# Tuning an antibody against Dictyostelium Csn3

A tryptophan, the only one in the target sequence, marked the mostly helical site studied on COP9 signalosome complex subunit 3 (Csn3) from Dictyostelium discoideum.

Target sequence: AFKKYKKAIEAFKFVITAPASALSAITVEAYKKYLIVYLIQFGSVQHFPKCTPAVVQRNIKSHCKPYTEFVQSFSNGNINDIMNKASSGAEFFQKDSNWGLVKLSIKSTYRRNIKKLTQTFMTLSINDIAEKVSLPKAKAEQFVLKMIEEGEIFATINQKDGMVTFDECFE

Starting antibody Fv: VH: EVQLVQSGAEVKKPGESLKISCKGSGYSFTDYWLGWVRQMPGKGLDWIGIIYPGDSDTRYSPSFQGQVTMSVDKSITTAYLQWNSLKASDTAMYYCARLDYFDYGAFDIWGQGTLVTVSS VL: DIQMTQSPSSLSASVGDRVTITCRASQGISSYLAWYQQKPEKAPKSLIYAASSLQSGVPSRFSGSGSGTDFTLTISSLQPEDFATYYCQQYNSYPLTFGQGTKLEIK

Predicted structure:
Amino acid sequence: AFKKYKKAIEAFKFVITAPASALSAITVEAYKKYLIVYLIQFGSVQHFPKCTPAVVQRNIKSHCKPYTEFVQSFSNGNINDIMNKASSGAEFFQKDSNWGLVKLSIKSTYRRNIKKLTQTFMTLSINDIAEKVSLPKAKAEQFVLKMIEEGEIFATINQKDGMVTFDECFE
Amino acid sequence: EVQLVQSGAEVKKPGESLKISCKGSGYSFTDYWLGWVRQMPGKGLDWIGIIYPGDSDTRYSPSFQGQVTMSVDKSITTAYLQWNSLKASDTAMYYCARLDYFDYGAFDIWGQGTLVTVSS
Amino acid sequence: DIQMTQSPSSLSASVGDRVTITCRASQGISSYLAWYQQKPEKAPKSLIYAASSLQSGVPSRFSGSGSGTDFTLTISSLQPEDFATYYCQQYNSYPLTFGQGTKLEIK
Repeated sequence: AFKKYKKAIEAFKFVITAPASALSAITVEAYKKYLIVYLIQFGSVQHFPKCTPAVVQRNIKSHCKPYTEFVQSFSNGNINDIMNKASSGAEFFQKDSNWGLVKLSIKSTYRRNIKKLTQTFMTLSINDIAEKVSLPKAKAEQFVLKMIEEGEIFATINQKDGMVTFDECFE
Repeated sequence: EVQLVQSGAEVKKPGESLKISCKGSGYSFTDYWLGWVRQMPGKGLDWIGIIYPGDSDTRYSPSFQGQVTMSVDKSITTAYLQWNSLKASDTAMYYCARLDYFDYGAFDIWGQGTLVTVSS
Repeated sequence: DIQMTQSPSSLSASVGDRVTITCRASQGISSYLAWYQQKPEKAPKSLIYAASSLQSGVPSRFSGSGSGTDFTLTISSLQPEDFATYYCQQYNSYPLTFGQGTKLEIK
């Protein structure tokens, strides 16, 4: 994972862990972004930051229901459940101006899943990749091409048959 | 309210240039792919292409590659479809449409259309 | 390119009828299929995505089914406002392609 979200995560942690006797709107907004950005950065479901006040822990989940349900779907569901939770919360995420972050967290998950395939298989067709990660063929190809261009994976695509050969990282 | 509002009807002669617009409002313009679809008079729907306003990434139908140019101006949440030299066969209704929540390729919101008439 | 073929090209039906329109892809497209409604002189309206998922605000009398190459749009009890042309569209592969349309006329 890249470091570009780490500073943002620390700023959100600072707000969330500030001493408090009551839950504030600023803390709720910080927690919403924290949940999503943590997923983008680390690809895992997070607990509350260390030293989060008890009043925040008790009260914040009811104010962030679409976000906590979405984040939880990464622990207990397949990609289809994740997409269902994103869809059911979409209006809420859009009103909060967080839809872009939600979509980035889903894209990051597809990238991780495709990268896992390169560690298991030496060659796969674009169709095979698309089926294994639950994407339209056209979108799977876009991910693979972008990941090769960015150096995230090392692979060669045979344009005639759509076969992708995964190279070793020594190259 | 999510809306795509397109520029008005155009009457042009062959060889003239044209740029039509599609303004998005009520949603985060840079977070969705936006597509263009042609409908020739009395005919079905033809996909022209899609553009991602966030980074101007484009995908064109082979039938339209080199025939039109898609572009965006993020600052005014507006997408454009542009011809350098119109042909009579370009006479059609042109729609912009937003891709679904997941950007897979299904359209969820459509503009009202821009009628382009190209005749001598 | 994946060709999308709709059947029938047109049909007439009465209010209250169950109407079925089919769409066949020339290659497998999994469930990456959408349905659109277009009334005369109007923009298309999105009805269904992912073969069977209803778009927000679409009446429940509309339903979609199918996977692979064969897909169906069903209107369970036809209403006067359902007079329109219906298009399927695949989004598994580029170029995105539409069926030729099915014109539904109300008797």

All structures and binding outcomes were computed, and none was confirmed by measurement. H: and L: mark the antibody's heavy and light chains, each numbered sequentially, and unprefixed residues belong to the target.

Initially, that tryptophan, Trp99, lay against H:Tyr32 and H:Tyr101. Further along CDR-H3, H:Phe102 covered Met83, Ala86 and Ser87, while H:Asp103 formed a salt bridge with Lys103. The light chain met the stretch from Leu135 to Gln142.

## Trial 1

With H:tyrosine 52 changed to tryptophan, predicted binding was comparable to the starting parent's. This CDR-H2 tyrosine had only grazed Lys107, and the larger indole merely brushed Lys103. Elsewhere, contacts appeared at Tyr110 and Ser134 while packing on Gln142 disappeared, perhaps an even trade. The change was dropped.

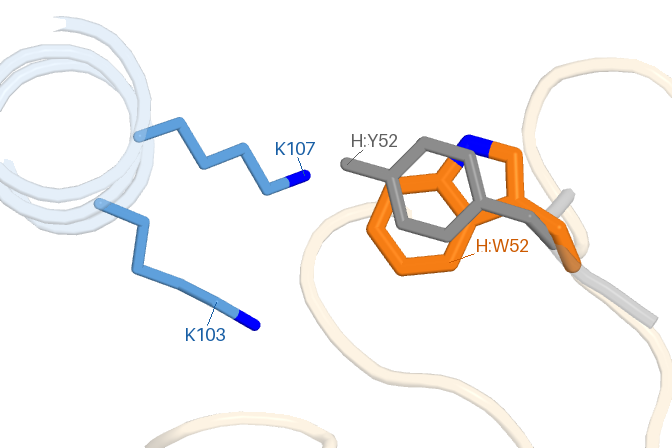
H:tyrosine 52 (gray) to tryptophan (orange), with the target's Lys103 and Lys107 in blue. These views use one predicted model apiece and draw its polar contacts as dashes; some don't hold up in repeat predictions, and the text doesn't count them.

## Trial 2

The variant with H:tyrosine 101 to phenylalanine and H:glycine 105 to serine, both in CDR-H3, was predicted to bind about as well as the parent. The ring left Ala90 and Trp99 for Lys103, and serine, like glycine, found no lasting partner. Neighbouring residues lost hydrogen bonds to Lys139 and Tyr110 at no apparent cost. Neither change was kept.

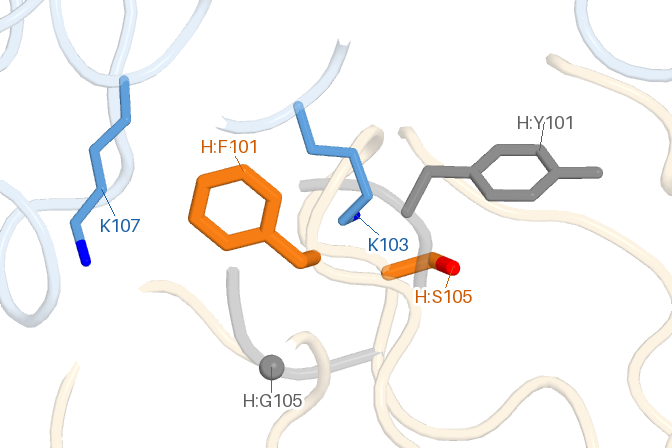
H:tyrosine 101 to phenylalanine and H:glycine 105 to serine, with Lys103 and Lys107 and the parent overlaid on the new pose.

## Trial 3

The H:tyrosine 104 to phenylalanine variant showed better computed binding. Removing the hydroxyl cost this CDR-H3 residue its hydrogen bond to Tyr110, but the ring stayed against Met83, Leu135 and Pro136. In this parent, those nonpolar neighbours may have mattered more than the hydrogen bond. The variant became the parent.

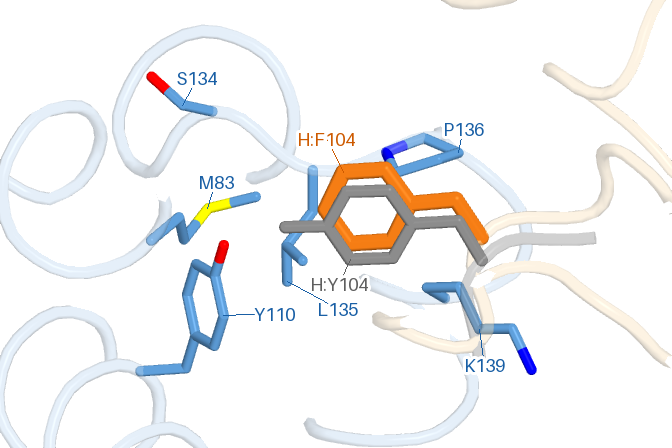
H:tyrosine 104 to phenylalanine, with Met83, Tyr110, Leu135 and Pro136.

## Trial 4

After H:tyrosine 101 to isoleucine and L:asparagine 92 to aspartate, the modelled grip was no tighter or looser than before. Isoleucine preserved the packing on Ser87 and Trp99. In CDR-L3, aspartate kept the hydrogen bonds to Lys137 and Ala138 and added a salt bridge to Lys137. That gain was possibly offset as H:Tyr32 lost its hydrogen bond to Trp99 and H:Phe102 left Ile106. The parent stayed.

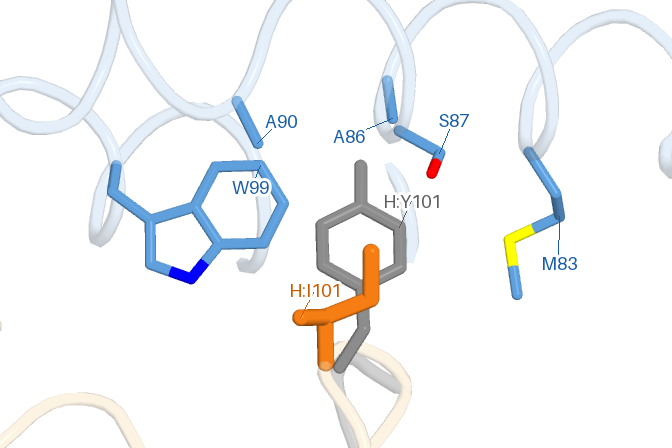
H:tyrosine 101 to isoleucine, with Ser87, Ala90 and Trp99.

## Trial 5

With H:aspartate 100 changed to glycine, H:tyrosine 101 to phenylalanine and H:phenylalanine 104 to tyrosine, binding was expected to be poorer. Neither residue at H:100 held the target. H:Phe101 kept Trp99 and exchanged Ser87 for Met83, Ala86 and Ile106, while H:Tyr104 lost Met83 and Leu135, retaining only Pro136. A backbone hydrogen bond from H:Asp103 to Lys139 also vanished. Glycine may have loosened the loop, but no change was isolated. All were discarded.

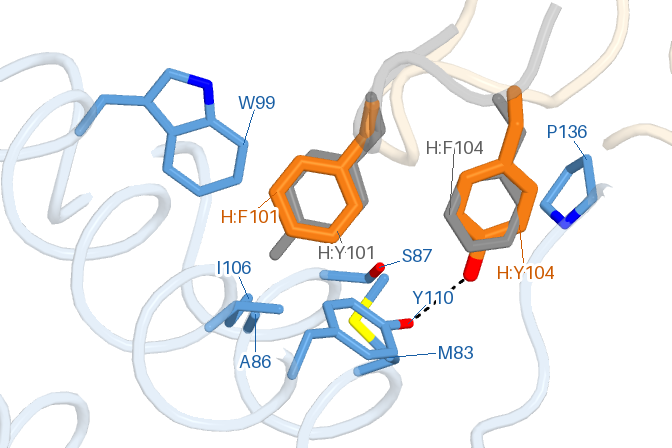
H:tyrosine 101 to phenylalanine and H:phenylalanine 104 to tyrosine, with Met83, Trp99, Ile106 and Pro136.

## Trial 6

Against the parent, the variant with H:tyrosine 101 to leucine and H:phenylalanine 104 to tyrosine was predicted to bind slightly tighter. Leucine kept Trp99, traded Ser87 for Ala90 and hydrogen-bonded to Lys103 through its backbone. Tyrosine gave up Met83 but hydrogen-bonded to Tyr110 and the Ser134 backbone. Given trial 3, the hydroxyl's value may have depended on its neighbours, or leucine may have covered its cost. Both changes were carried forward.

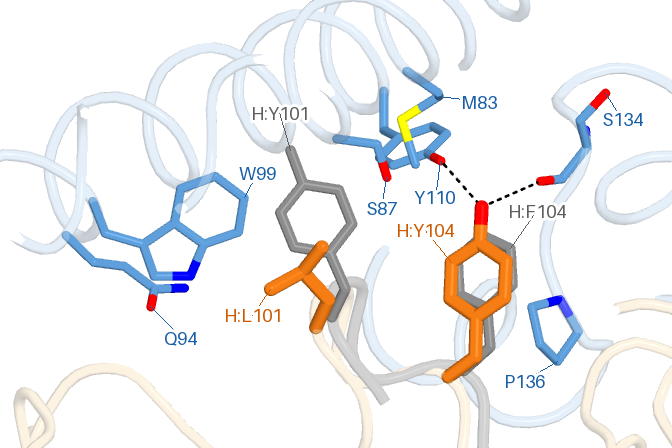
H:phenylalanine 104 to tyrosine and H:tyrosine 101 to leucine, with Trp99, Tyr110, Ser134 and Pro136.

## Trial 7

The variant with H:serine 28 to arginine and H:leucine 101 to phenylalanine showed essentially unchanged predicted binding. Neither residue at H:28, in CDR-H1, engaged the target steadily. Phenylalanine kept Trp99 and replaced Ala90 with Val102 and Lys103. H:Asp103 gained a salt bridge to Lys107, perhaps balanced by lost contacts at Gln94 and Gly100. The parent was retained.

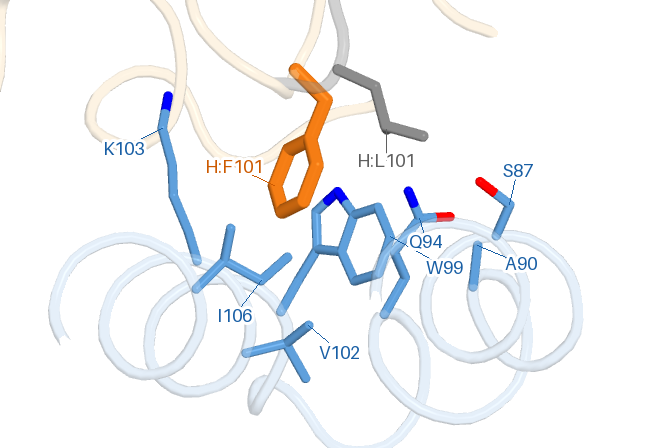
H:leucine 101 to phenylalanine, with Ala90, Trp99, Val102 and Lys103.

## Trial 8

Following H:leucine 101 to phenylalanine and H:phenylalanine 102 to isoleucine, the computed grip was looser. H:Phe101 again rested on Trp99 and Lys103. The ring at H:102 had spanned Met83, Ala86, Ser87, Trp99 and Ile106, whereas the smaller, branched isoleucine reached only Met83. Since trial 7 had tolerated H:Phe101, this lost coverage seemed the likelier cause. Both changes were dropped.

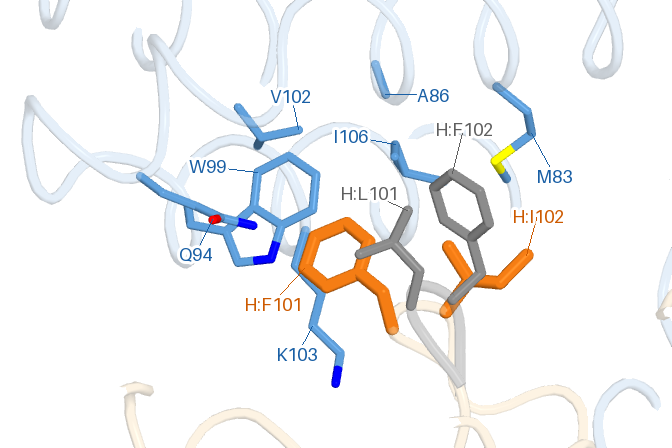
H:leucine 101 to phenylalanine and H:phenylalanine 102 to isoleucine, with Met83, Ala86, Trp99 and Ile106.

## Trial 9

When H:aspartate 100 was changed to threonine, H:leucine 101 to phenylalanine, H:aspartate 103 to glutamate and H:glycine 105 to aspartate, binding was expected to be better. Position H:100 still made no steady contact, and H:Phe101 covered Trp99, Val102 and Lys103. H:Glu103 gave up aspartate's salt bridge to Lys103 and backbone hydrogen bond to Lys139, laying its longer side chain against Lys107, Tyr110, Leu135 and Phe143. H:Asp105 formed a salt bridge with Lys139 where glycine had had no partner.

Extra reach and a well-placed acid plausibly suited this lysine-rich surface, although no single change could be credited. All four entered the parent.

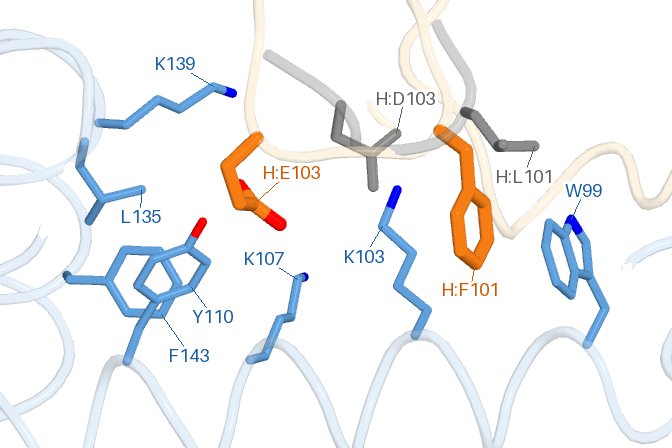
H:leucine 101 to phenylalanine and H:aspartate 103 to glutamate, with Trp99, Lys103, Lys107, Tyr110 and Phe143.

## Trial 10

Compared with that parent, the variant with H:threonine 100 to aspartate, H:glutamate 103 to serine and H:aspartate 105 to glycine was predicted to bind far more weakly. The short serine lost glutamate's packing and only skimmed Pro136, and glycine removed the Lys139 salt bridge. H:Tyr32 and H:Phe101 also stopped packing against Trp99. The acid at H:100 found no partner, suggesting that the placement of charge mattered. Nothing was kept.

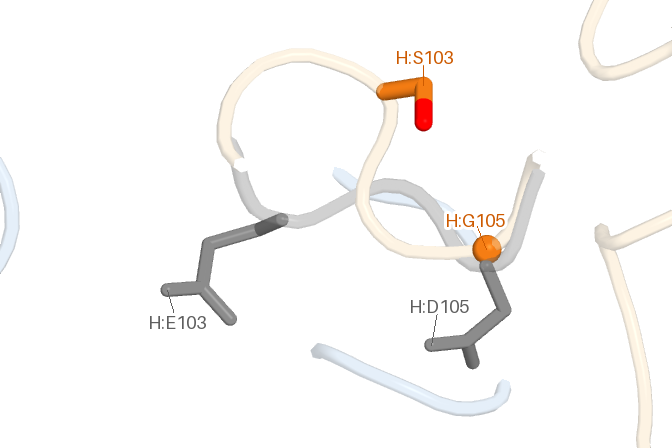
H:glutamate 103 to serine and H:aspartate 105 to glycine, with the parent overlaid on the new pose and no target residue near enough to draw.

## Trial 11

The variant with H:leucine 99 to glutamate and H:glutamate 103 to aspartate showed poorer modelled binding. Previously without a steady contact, CDR-H3 position H:99 now formed a salt bridge with Lys139. H:Asp103 paired with Lys103 and touched Lys139 but lost glutamate's packing, and H:Asp55 paired with Lys146. Salt bridges must repay the cost of shedding water, and these apparently could not replace the lost packing. The parent stood.

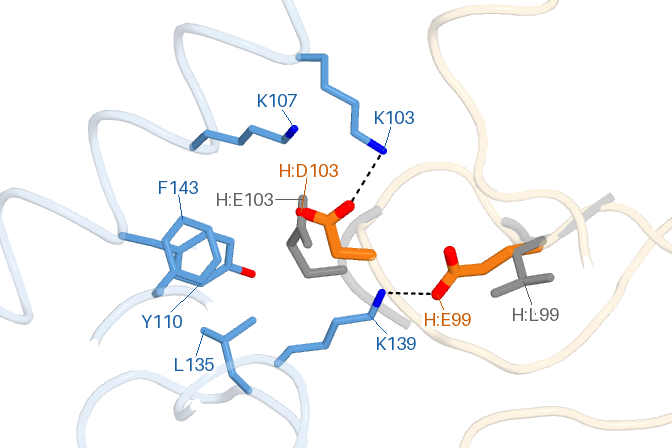
H:glutamate 103 to aspartate and H:leucine 99 to glutamate, with Lys103, Tyr110, Lys139 and Phe143.

## Trial 12

After H:glutamate 103 to tyrosine and L:tyrosine 32 to leucine, the predicted grip was far looser. In the parent, glutamate had fitted among Lys107, Tyr110, Leu135 and Phe143, while L:Tyr32 of CDR-L1 had covered Leu135 and Pro136 and hydrogen-bonded to the Leu135 backbone. The variant could not be placed reliably on the target, so no new contacts could explain the result. It was set aside.

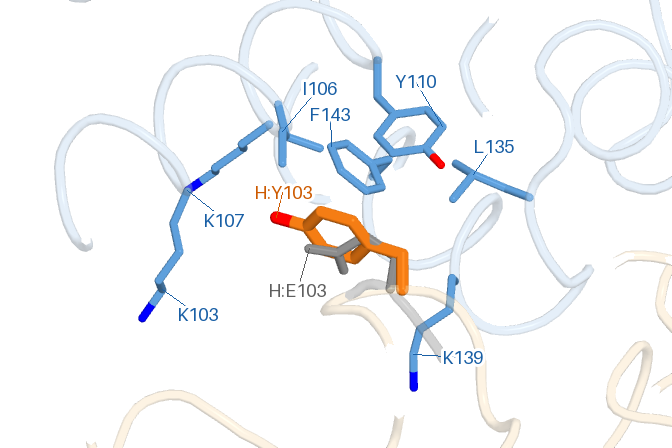
H:glutamate 103 to tyrosine, with Lys107, Tyr110, Leu135 and Phe143.

## Trial 13

With H:threonine 100 changed to glutamate, H:glutamate 103 to aspartate and H:aspartate 105 to glycine, binding was expected to be much poorer. Position H:100 remained unengaged. H:Asp103 exchanged glutamate's packing for a salt bridge to Lys107 and a backbone hydrogen bond to Lys139. The salt bridge from H:105 disappeared, and H:Phe101 left Trp99 and Val102. As in trial 10, shortening H:103 while removing the H:105 acid appeared costly. The changes were discarded.

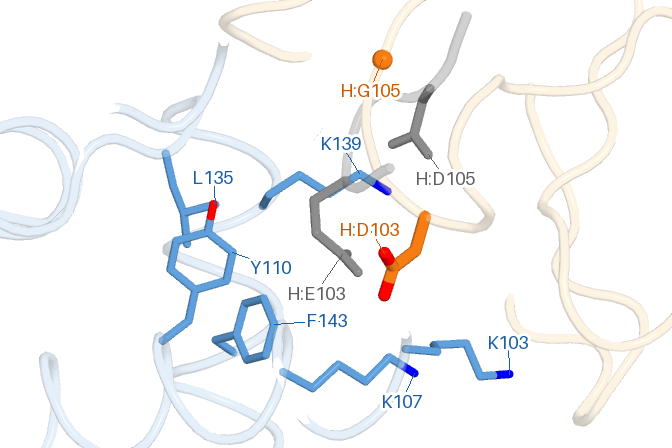
H:glutamate 103 to aspartate and H:aspartate 105 to glycine, with Lys107, Tyr110, Lys139 and Phe143.

## Trial 14

Relative to the parent, the H:phenylalanine 102 to methionine variant was computed to bind more weakly. Methionine retained Met83 but lost Ala86 and Ile106, and H:Tyr104 also left Met83. Together with trial 8, this suggested that the patch favored a broad, rigid ring over other hydrophobic shapes. Phenylalanine stayed.

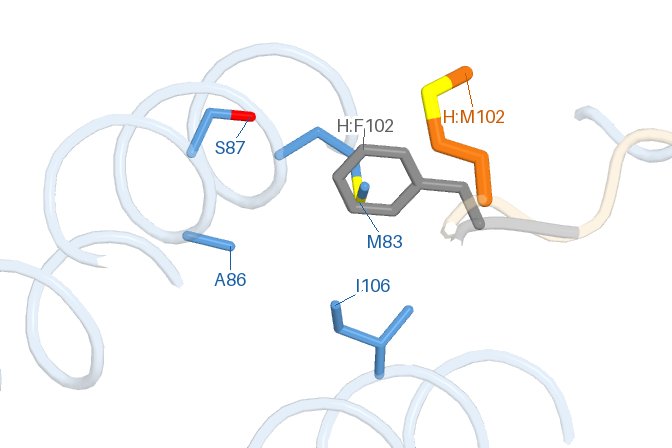
H:phenylalanine 102 to methionine, with Met83, Ala86, Ser87 and Ile106.

## The final design and what the predictions favored

The best design came from trial 9: VH: EVQLVQSGAEVKKPGESLKISCKGSGYSFTDYWLGWVRQMPGKGLDWIGIIYPGDSDTRYSPSFQGQVTMSVDKSITTAYLQWNSLKASDTAMYYCARLTFFEYDAFDIWGQGTLVTVSS VL: DIQMTQSPSSLSASVGDRVTITCRASQGISSYLAWYQQKPEKAPKSLIYAASSLQSGVPSRFSGSGSGTDFTLTISSLQPEDFATYYCQQYNSYPLTFGQGTKLEIK

Its interface was modelled with confidence, and its predicted binding was far better than at the start. The net changes all lay in CDR-H3: H:aspartate 100 to threonine, H:tyrosine 101 to phenylalanine, H:aspartate 103 to glutamate and H:glycine 105 to aspartate.

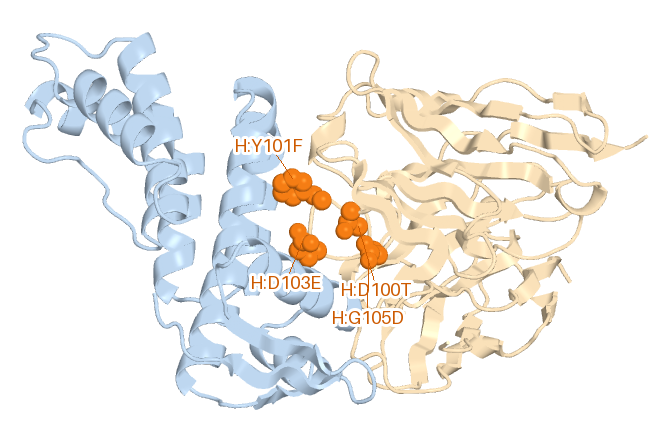
The final complex, with the target pale blue, the antibody pale orange and side chains that differ from the start as orange spheres.

The predictions favored a CDR-H3 combining hydrophobic coverage with well-placed acids. Phenylalanine was preferred at H:102, against Met83, Ala86 and Ile106. H:101 accepted several hydrophobic side chains near Trp99, and H:104 placed either phenylalanine or tyrosine on Pro136, with phenylalanine ahead in the only isolated comparison. Glutamate at H:103, reaching Tyr110 and Phe143, was favored alongside aspartate at H:105, facing Lys139, though neither was tested alone. Around this loop, H:Tyr32 held Trp99, while L:Tyr32, L:Asn92 and L:Tyr94 lined the stretch from Leu135 to Gln142.

The predictions argued against replacing the H:102 ring with an aliphatic side chain, and against combinations that shortened or enlarged H:Glu103 or removed H:Asp105 or L:Tyr32. Extra salt bridges brought no predicted advantage when they came at the expense of packing by H:Phe102 or H:Glu103.